The target is a DUF370 domain-containing protein from Eubacteriales, possibly a single domain of it: MFIHIGANYMVKKDKIIAILDLEAISNSQISKQMLKSMQKNNDIHRIYEGGKEKSLIITTSGNYISPISSFTLLKRSFSKIGIE

The starting binder is a nanobody: EVQLVESGGGVVQPGRSLRLSCAASGFTISSHYMHWVRQAPGKGLEWIGNIFPGGRIYYNPSLKSLVTISRDDSTNTLYLQMNSLRAEDTAIYYCARLAGIFISGIGIYYGFDYWGKGTLVTVSS

Structure prediction before any mutation:
Amino acid sequence: MFIHIGANYMVKKDKIIAILDLEAISNSQISKQMLKSMQKNNDIHRIYEGGKEKSLIITTSGNYISPISSFTLLKRSFSKIGIE
Amino acid sequence: EVQLVESGGGVVQPGRSLRLSCAASGFTISSHYMHWVRQAPGKGLEWIGNIFPGGRIYYNPSLKSLVTISRDDSTNTLYLQMNSLRAEDTAIYYCARLAGIFISGIGIYYGFDYWGKGTLVTVSS
Repeated sequence: MFIHIGANYMVKKDKIIAILDLEAISNSQISKQMLKSMQKNNDIHRIYEGGKEKSLIITTSGNYISPISSFTLLKRSFSKIGIE
Repeated sequence: EVQLVESGGGVVQPGRSLRLSCAASGFTISSHYMHWVRQAPGKGLEWIGNIFPGGRIYYNPSLKSLVTISRDDSTNTLYLQMNSLRAEDTAIYYCARLAGIFISGIGIYYGFDYWGKGTLVTVSS
């Protein structure tokens, strides 16, 4: 099952290790430092520029920053089709 | 009751190695996103690295060559191995748990909910 994570990117559900809610996590200084450090050296693909970054998706094959909220991604994980 | 207890700190000479432990109780550490964080005297908090449920590890790039994170699931303990210690590594070292929700096999993480009291490491001659 594939989950649409923004623009033309899709990931298999079983390849997802974790989703970090950037809106909630960014409320603390240590979380901001963690996110900044992870972004510098961990091969993070930014799916959308110009919009608010809402989630960081960690997968076995790549890491993505997405304008799609963690809640929306969770909803998509319940769909049999895995789109929307 | 969730508790995190760091240990293994102390006074060490520059160039030496030290292993810190974080004993967890009240939850299974292999099911949670665990972190090491430190705070040097008069400085802000600095993230060291983390370990996911499944074992994937990420490090702060500035510390990557100096530290190794590991986990022993049988003793519910998180470790931080530090090598080639320098005076600037003097700090209180904390372990912390990232709060998350597991639904449908996916973990969503939204902030730190538990911290240990810390263990002091002093690197001096």

The site is largely hydrophobic. It includes the target's strand from I17 to D21, a helix bearing I30, M34 and M38, and a helical patch with S70, L74 and F78. The binder's CDR3 pairs with the strand and reaches the patch, while its framework covers the I30 helix. Numbering is sequential along each chain, with no antibody scheme. However plausible, all structures and binding effects here are computed, not measured.

Would swapping Y to A at position 33, a CDR1 residue resting on target L20, make the starting design bind better or worse?

Prediction: Far better. A33 makes no lasting contact, and binder Y58 loses its hydrogen bond to target N63. Those losses do not explain the gain, but the tyrosine may have crowded the interface. This mutant becomes the current lead.

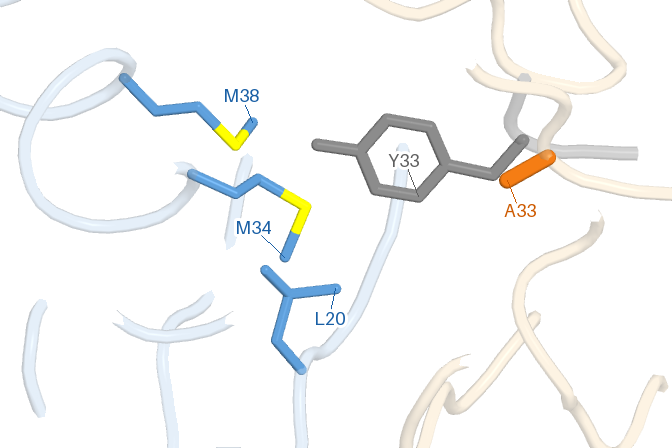
Y to A at position 33 beside target L20, M34 and M38, with the old side chain gray, the new one orange and target residues blue. Here and below, any dashes link polar atoms that lie close in one sampled model; the text follows the consensus of the predictions, so the two can differ.

Is binding expected to be kept, gained or lost with I to L at position 108, where CDR3 touches target I19, S70 and L74?

Prediction: Likely to lose binding, so the swap is dropped. Leucine keeps target S70 and L74 but misses I19, and binder S104 stops hydrogen bonding to target K13. The two side chains are equally large, so their branching probably matters in this loop.

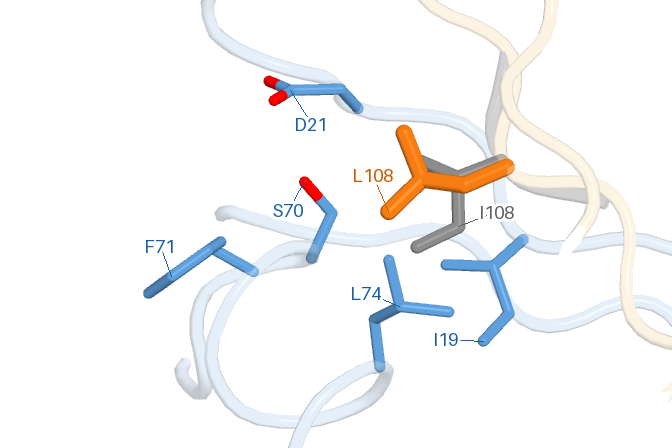
I to L at position 108, with target I19, S70 and L74.

Does it hurt or help to combine F to P at position 52, Y to H at position 58 and G to L at position 107? In CDR2, F52 and Y58 both touch target M38 and I58, and F52 also meets target I17 and A18. Binder G107 pairs its backbone with target I19.

Prediction: It hurts badly, and the current lead stays. No reliable bound arrangement emerges. Lost aromatic packing or crowding at the strand could be responsible, but the swaps cannot be judged separately.

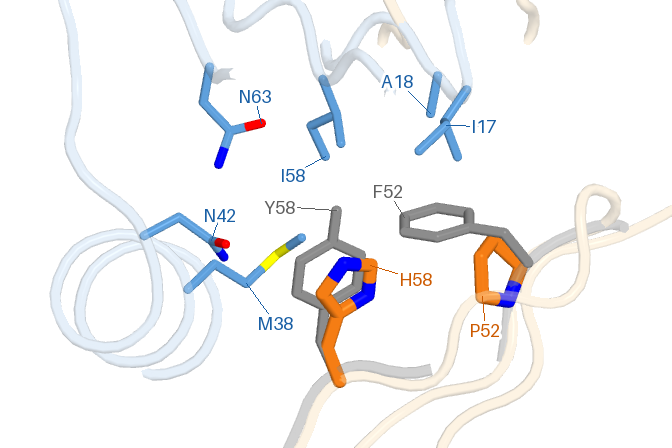
F to P at position 52 and Y to H at position 58, overlaid on the earlier pose with target I17, A18, M38 and I58.

Would R to L at position 56, a CDR2 residue lying against target I17, bind better or worse than the current lead?

Prediction: Neither; about the same. Leucine also touches target I17, and binder F52 picks up target L20. The contact seems to need only a hydrocarbon surface, which both side chains offer. R56 is retained.

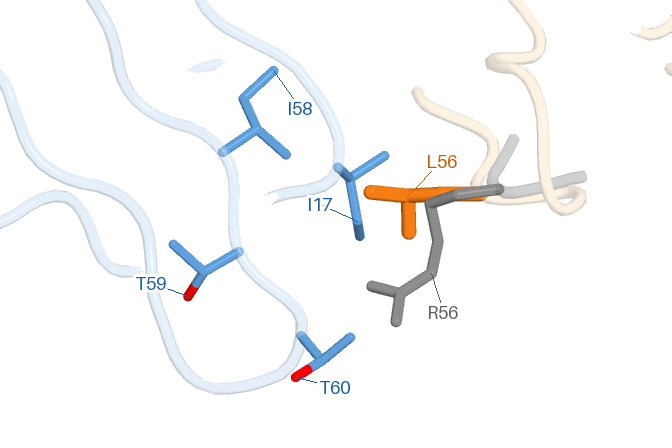
R to L at position 56, with target I17, I58 and T60.

Should we expect binding to hold, rise or fall with F to L at position 52, S to I at position 104 and G to H at position 107? Binder F52 covers target I17, A18, M38 and I58, while S104 and G107 in CDR3 hydrogen bond to target K13 and I19, respectively.

Prediction: Likely to fall sharply, and none is kept. The mutant cannot be placed on the target with confidence. Removing a ring, removing a hydroxyl and enlarging a glycine might each contribute.

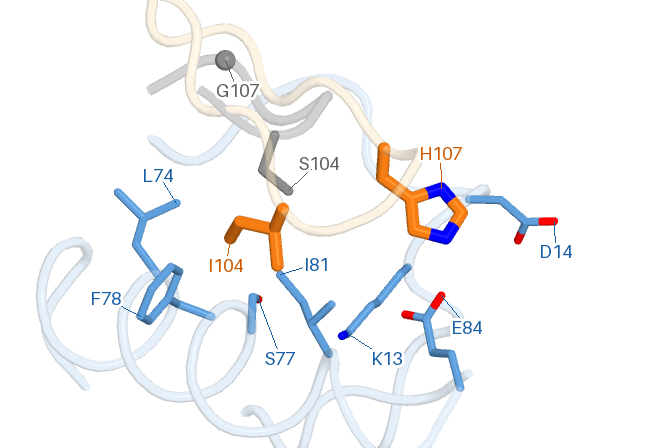
S to I at position 104 and G to H at position 107, with target K13, L74 and F78.

Does Y to H at position 109 hurt or help? This CDR3 tyrosine lies on target A18 and L20, and its backbone bonds to those of target I19 and D21.

Prediction: It hurts greatly, so Y109 stays. No convincing complex forms. Histidine could make the same backbone bonds, which suggests that the larger, less polar ring helps hold the strands together.

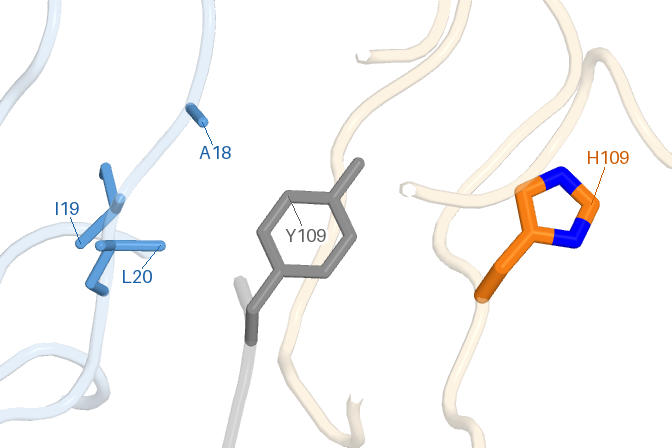
Y to H at position 109, overlaid on the earlier pose with target A18, I19 and L20.

Would I to Y at position 108, against target I19, S70 and L74, give better or worse binding?

Prediction: Worse than the current lead, which stands. Tyrosine keeps target I19 and L74 and hydrogen bonds to S77, but leaves S70. Binder S104 also loses its bonds to target K13. The ring may disturb the loop more than its new bond repays.

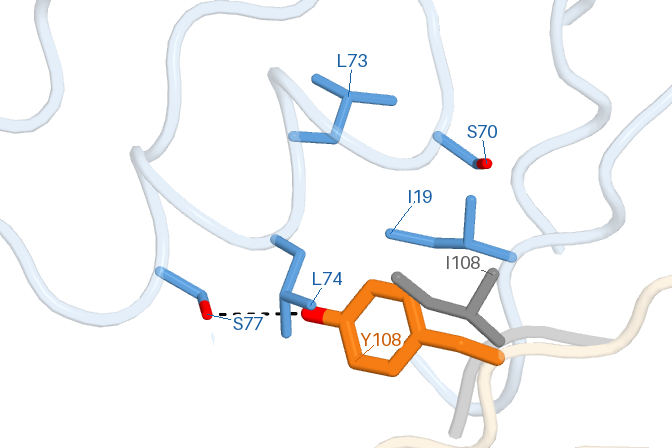
I to Y at position 108, with target I19, S70, L74 and S77.

Is a mutant with Y to W at position 110, a CDR3 residue touching target D21 and A24, expected to keep, gain or lose binding?

Prediction: Likely to gain binding. Tryptophan keeps only target A24, but binder W47, L98 and I106 gain contacts with target Q33, M34 and I16, respectively, while some others fade. The larger ring may seat the whole binder more favorably. This mutant is now the current lead.

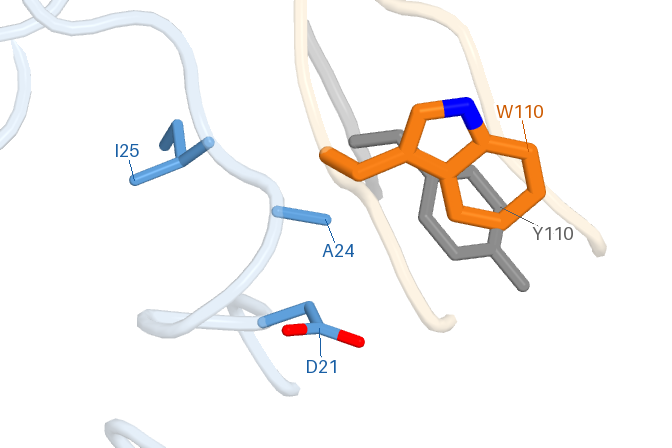
Y to W at position 110, with target D21, A24 and I25.

Is binding hurt or helped by Y to R at position 109, where the binder covers target A18 and L20 and pairs with the strand?

Prediction: Hurt severely, and the swap is discarded. The binder finds no dependable position. A flexible, charged side chain probably makes a poor substitute for a ring on this nonpolar surface.

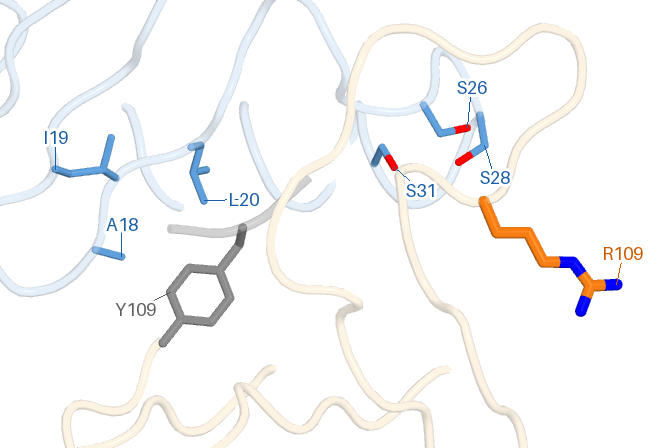
Y to R at position 109, overlaid on the earlier pose with target A18, I19, L20 and S31.

Would binding be better or worse with Y to M at position 58, I to Y at position 108 and W to Y at position 110? The first touches target M38 and I58, the second target I19, S70 and L74, and the third target A24.

Prediction: Far worse, leaving the current lead in place. M58 keeps only target I58, Y108 trades target S70 for a bond to S77, and Y110 merely grazes the surface. Tyrosine was the poorer choice at both 108 and 110 in single swaps, so the cost of M58 is unclear.

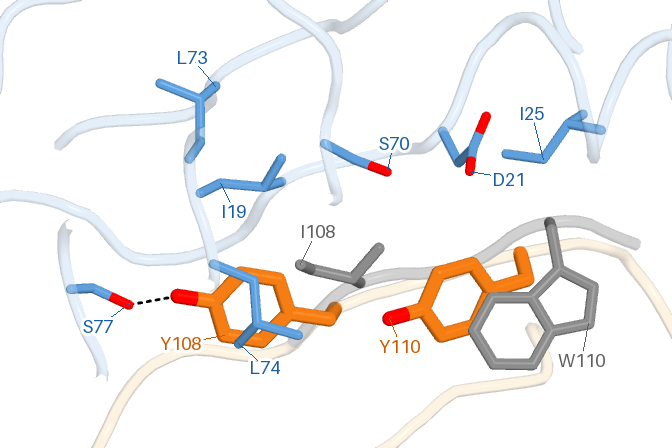
I to Y at position 108 and W to Y at position 110, with target I19, D21, L74 and S77.

With W110 now in the binder, should I to L at position 108, beside target I19, S70 and L74, keep, gain or lose binding?

Prediction: Likely to lose a great deal, so the current lead is unchanged. L108 has no stable contact, and binder Y58, L98 and W115 let go of target I58, M34 and I30, respectively. A small change of shape here appears to spread across the interface.

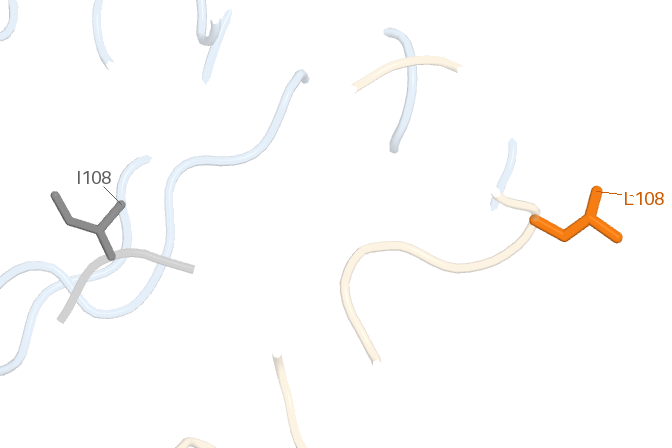
I to L at position 108, with the old binder overlaid on the new pose and no target residue near enough to draw.

Does F to K at position 112, where CDR3 leans on target I30, hurt or help?

Prediction: It hurts badly, and F112 remains. No trustworthy pose appears. Binder V37, W47 and W115 also gather around target I30, so lysine would probably bring a charge into a hydrophobic cluster.

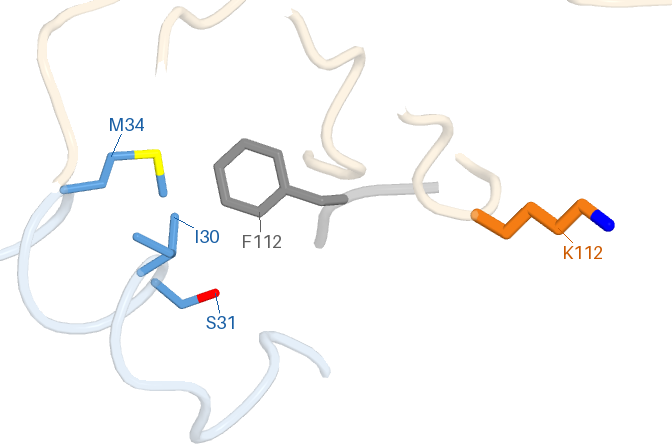
F to K at position 112, overlaid on the earlier pose with target I30, S31 and M34.

Would N to Y at position 50, R to L at position 56 and G to A at position 111 together bind better or worse? In CDR2, N50 brushes target M38 and R56 touches target I17, while G111 in CDR3 has no regular partner.

Prediction: Far worse, and none carries forward. The mutant's placement is uncertain. Since L56 alone was neutral earlier, added bulk at 50 or 111 is the likelier cause.

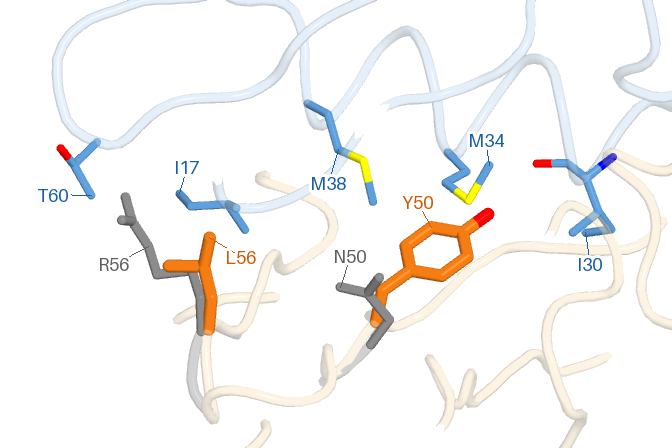
N to Y at position 50 and R to L at position 56, overlaid on the earlier pose with target I17, M34 and M38.

Is binding expected to hold, rise or fall with Y to Q at position 59, S to E at position 104 and G to L at position 107? Y59 in CDR2 skims target S37, and the backbones of binder S104 and G107 bond to target K13 and I19, respectively.

Prediction: Likely to fall steeply, so the mutant is set aside. Q59's backbone bonds to target S37, E104 forms a salt bridge with target K13, and L107 preserves the strand pairing. However, binder F52 and R56 leave target I17, and binder L98 leaves target M34. The new polar contacts may not make up for that packing.

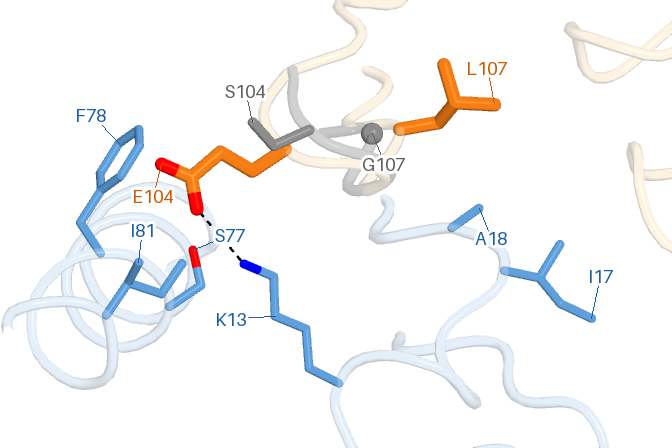
S to E at position 104 and G to L at position 107, with target K13, I17 and F78.

Does it hurt or help to swap I to Y at position 108, Y to N at position 109 and W to G at position 110? This stretch follows the target's strand from A18 to D21 and also touches target A24, S70 and L74.

Prediction: It hurts greatly, and the current lead holds. The binder shifts, Y108 has no steady partner, and N109 and G110 make only glancing contacts around target S28 and S31. Position 109's backbone bonds vanish, perhaps because the lost rings supported the pairing.

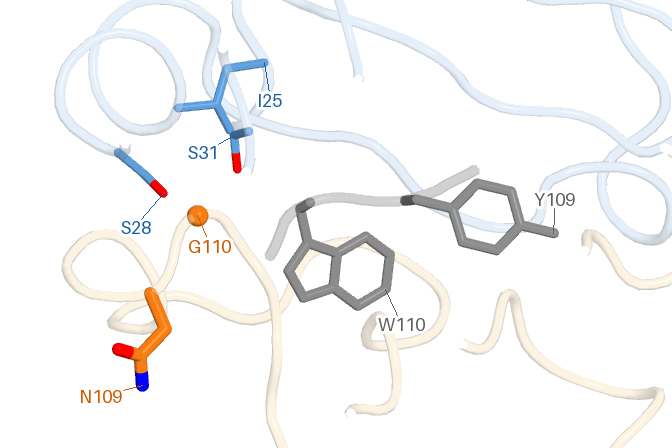
Y to N at position 109 and W to G at position 110, with the old binder overlaid on the new pose near target I25, S28 and S31.

Would binding be better or worse with H to N at position 32, S to G at position 104 and I to L at position 108? H32 in CDR1 has no lasting contact, binder S104 bonds through its backbone to target K13, and binder I108 touches target I19, S70 and L74.

Prediction: Better, making this mutant the current lead. N32 still has no partner, G104 only grazes target K13, and L108 keeps just target S70. Binder P61 gains target K40, while binder W110 leaves target A24. These contacts do not explain the improvement. Glycine might let the loop accommodate a leucine that was unfavorable alone, but no single swap can take the credit.

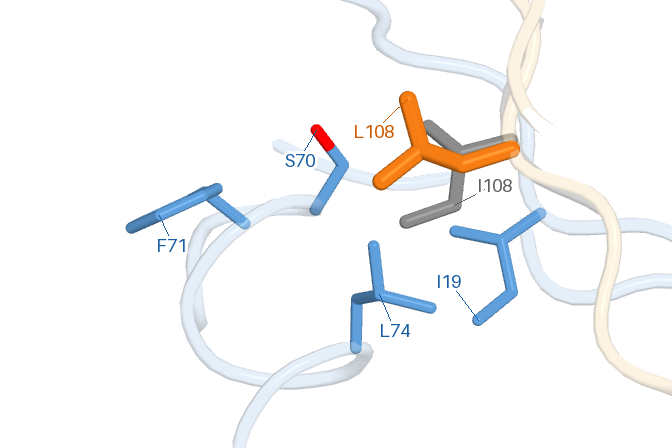
I to L at position 108, with target I19, S70, F71 and L74.

That mutant is the best design overall, predicted to bind far better than the start. It carries N32, A33, G104, L108 and W110: EVQLVESGGGVVQPGRSLRLSCAASGFTISSNAMHWVRQAPGKGLEWIGNIFPGGRIYYNPSLKSLVTISRDDSTNTLYLQMNSLRAEDTAIYYCARLAGIFIGGIGLYWGFDYWGKGTLVTVSS

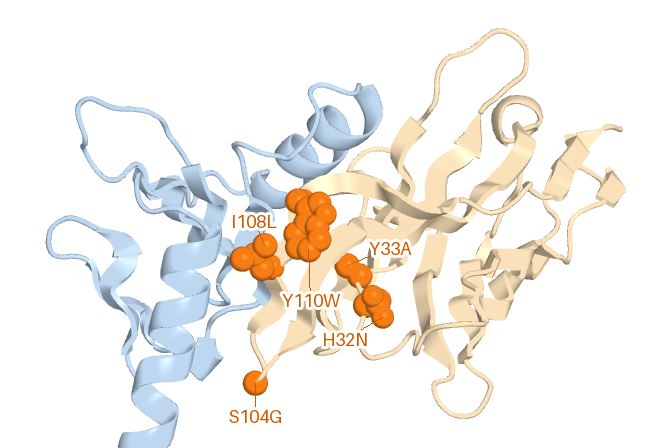
The final complex, with the target pale blue, the binder pale orange and side chains that differ from the start as orange spheres.

What does this target want from a binder?

The predictions favor a CDR3 that pairs backbone to backbone with the target: binder G107 with target I19, binder Y109 with target I19 and D21, and binder W110 with target I25. They prefer tyrosine at 109 and tryptophan at 110. Glycine is the cautious choice at 107, though it was only replaced alongside other swaps.

Around that pairing, they favor hydrophobic cover. Binder V37, W47, F112 and W115 surround target I30, and binder H35 and L98 meet target M34. The binder's F52 and Y58 rings cover target I17 and M38, while its I103 and I106 reach target F78 and L74. Position 33 does better with small alanine than with tyrosine, and 56 accepts arginine or leucine.

The predictions discourage lysine at 112, histidine or arginine at 109, tyrosine at 108, and trading nonpolar packing for new polar bonds. Isoleucine wins every single-swap comparison at 108, and leucine appears in a better design only together with N32 and G104, so that position is best judged along with the rest of the binder.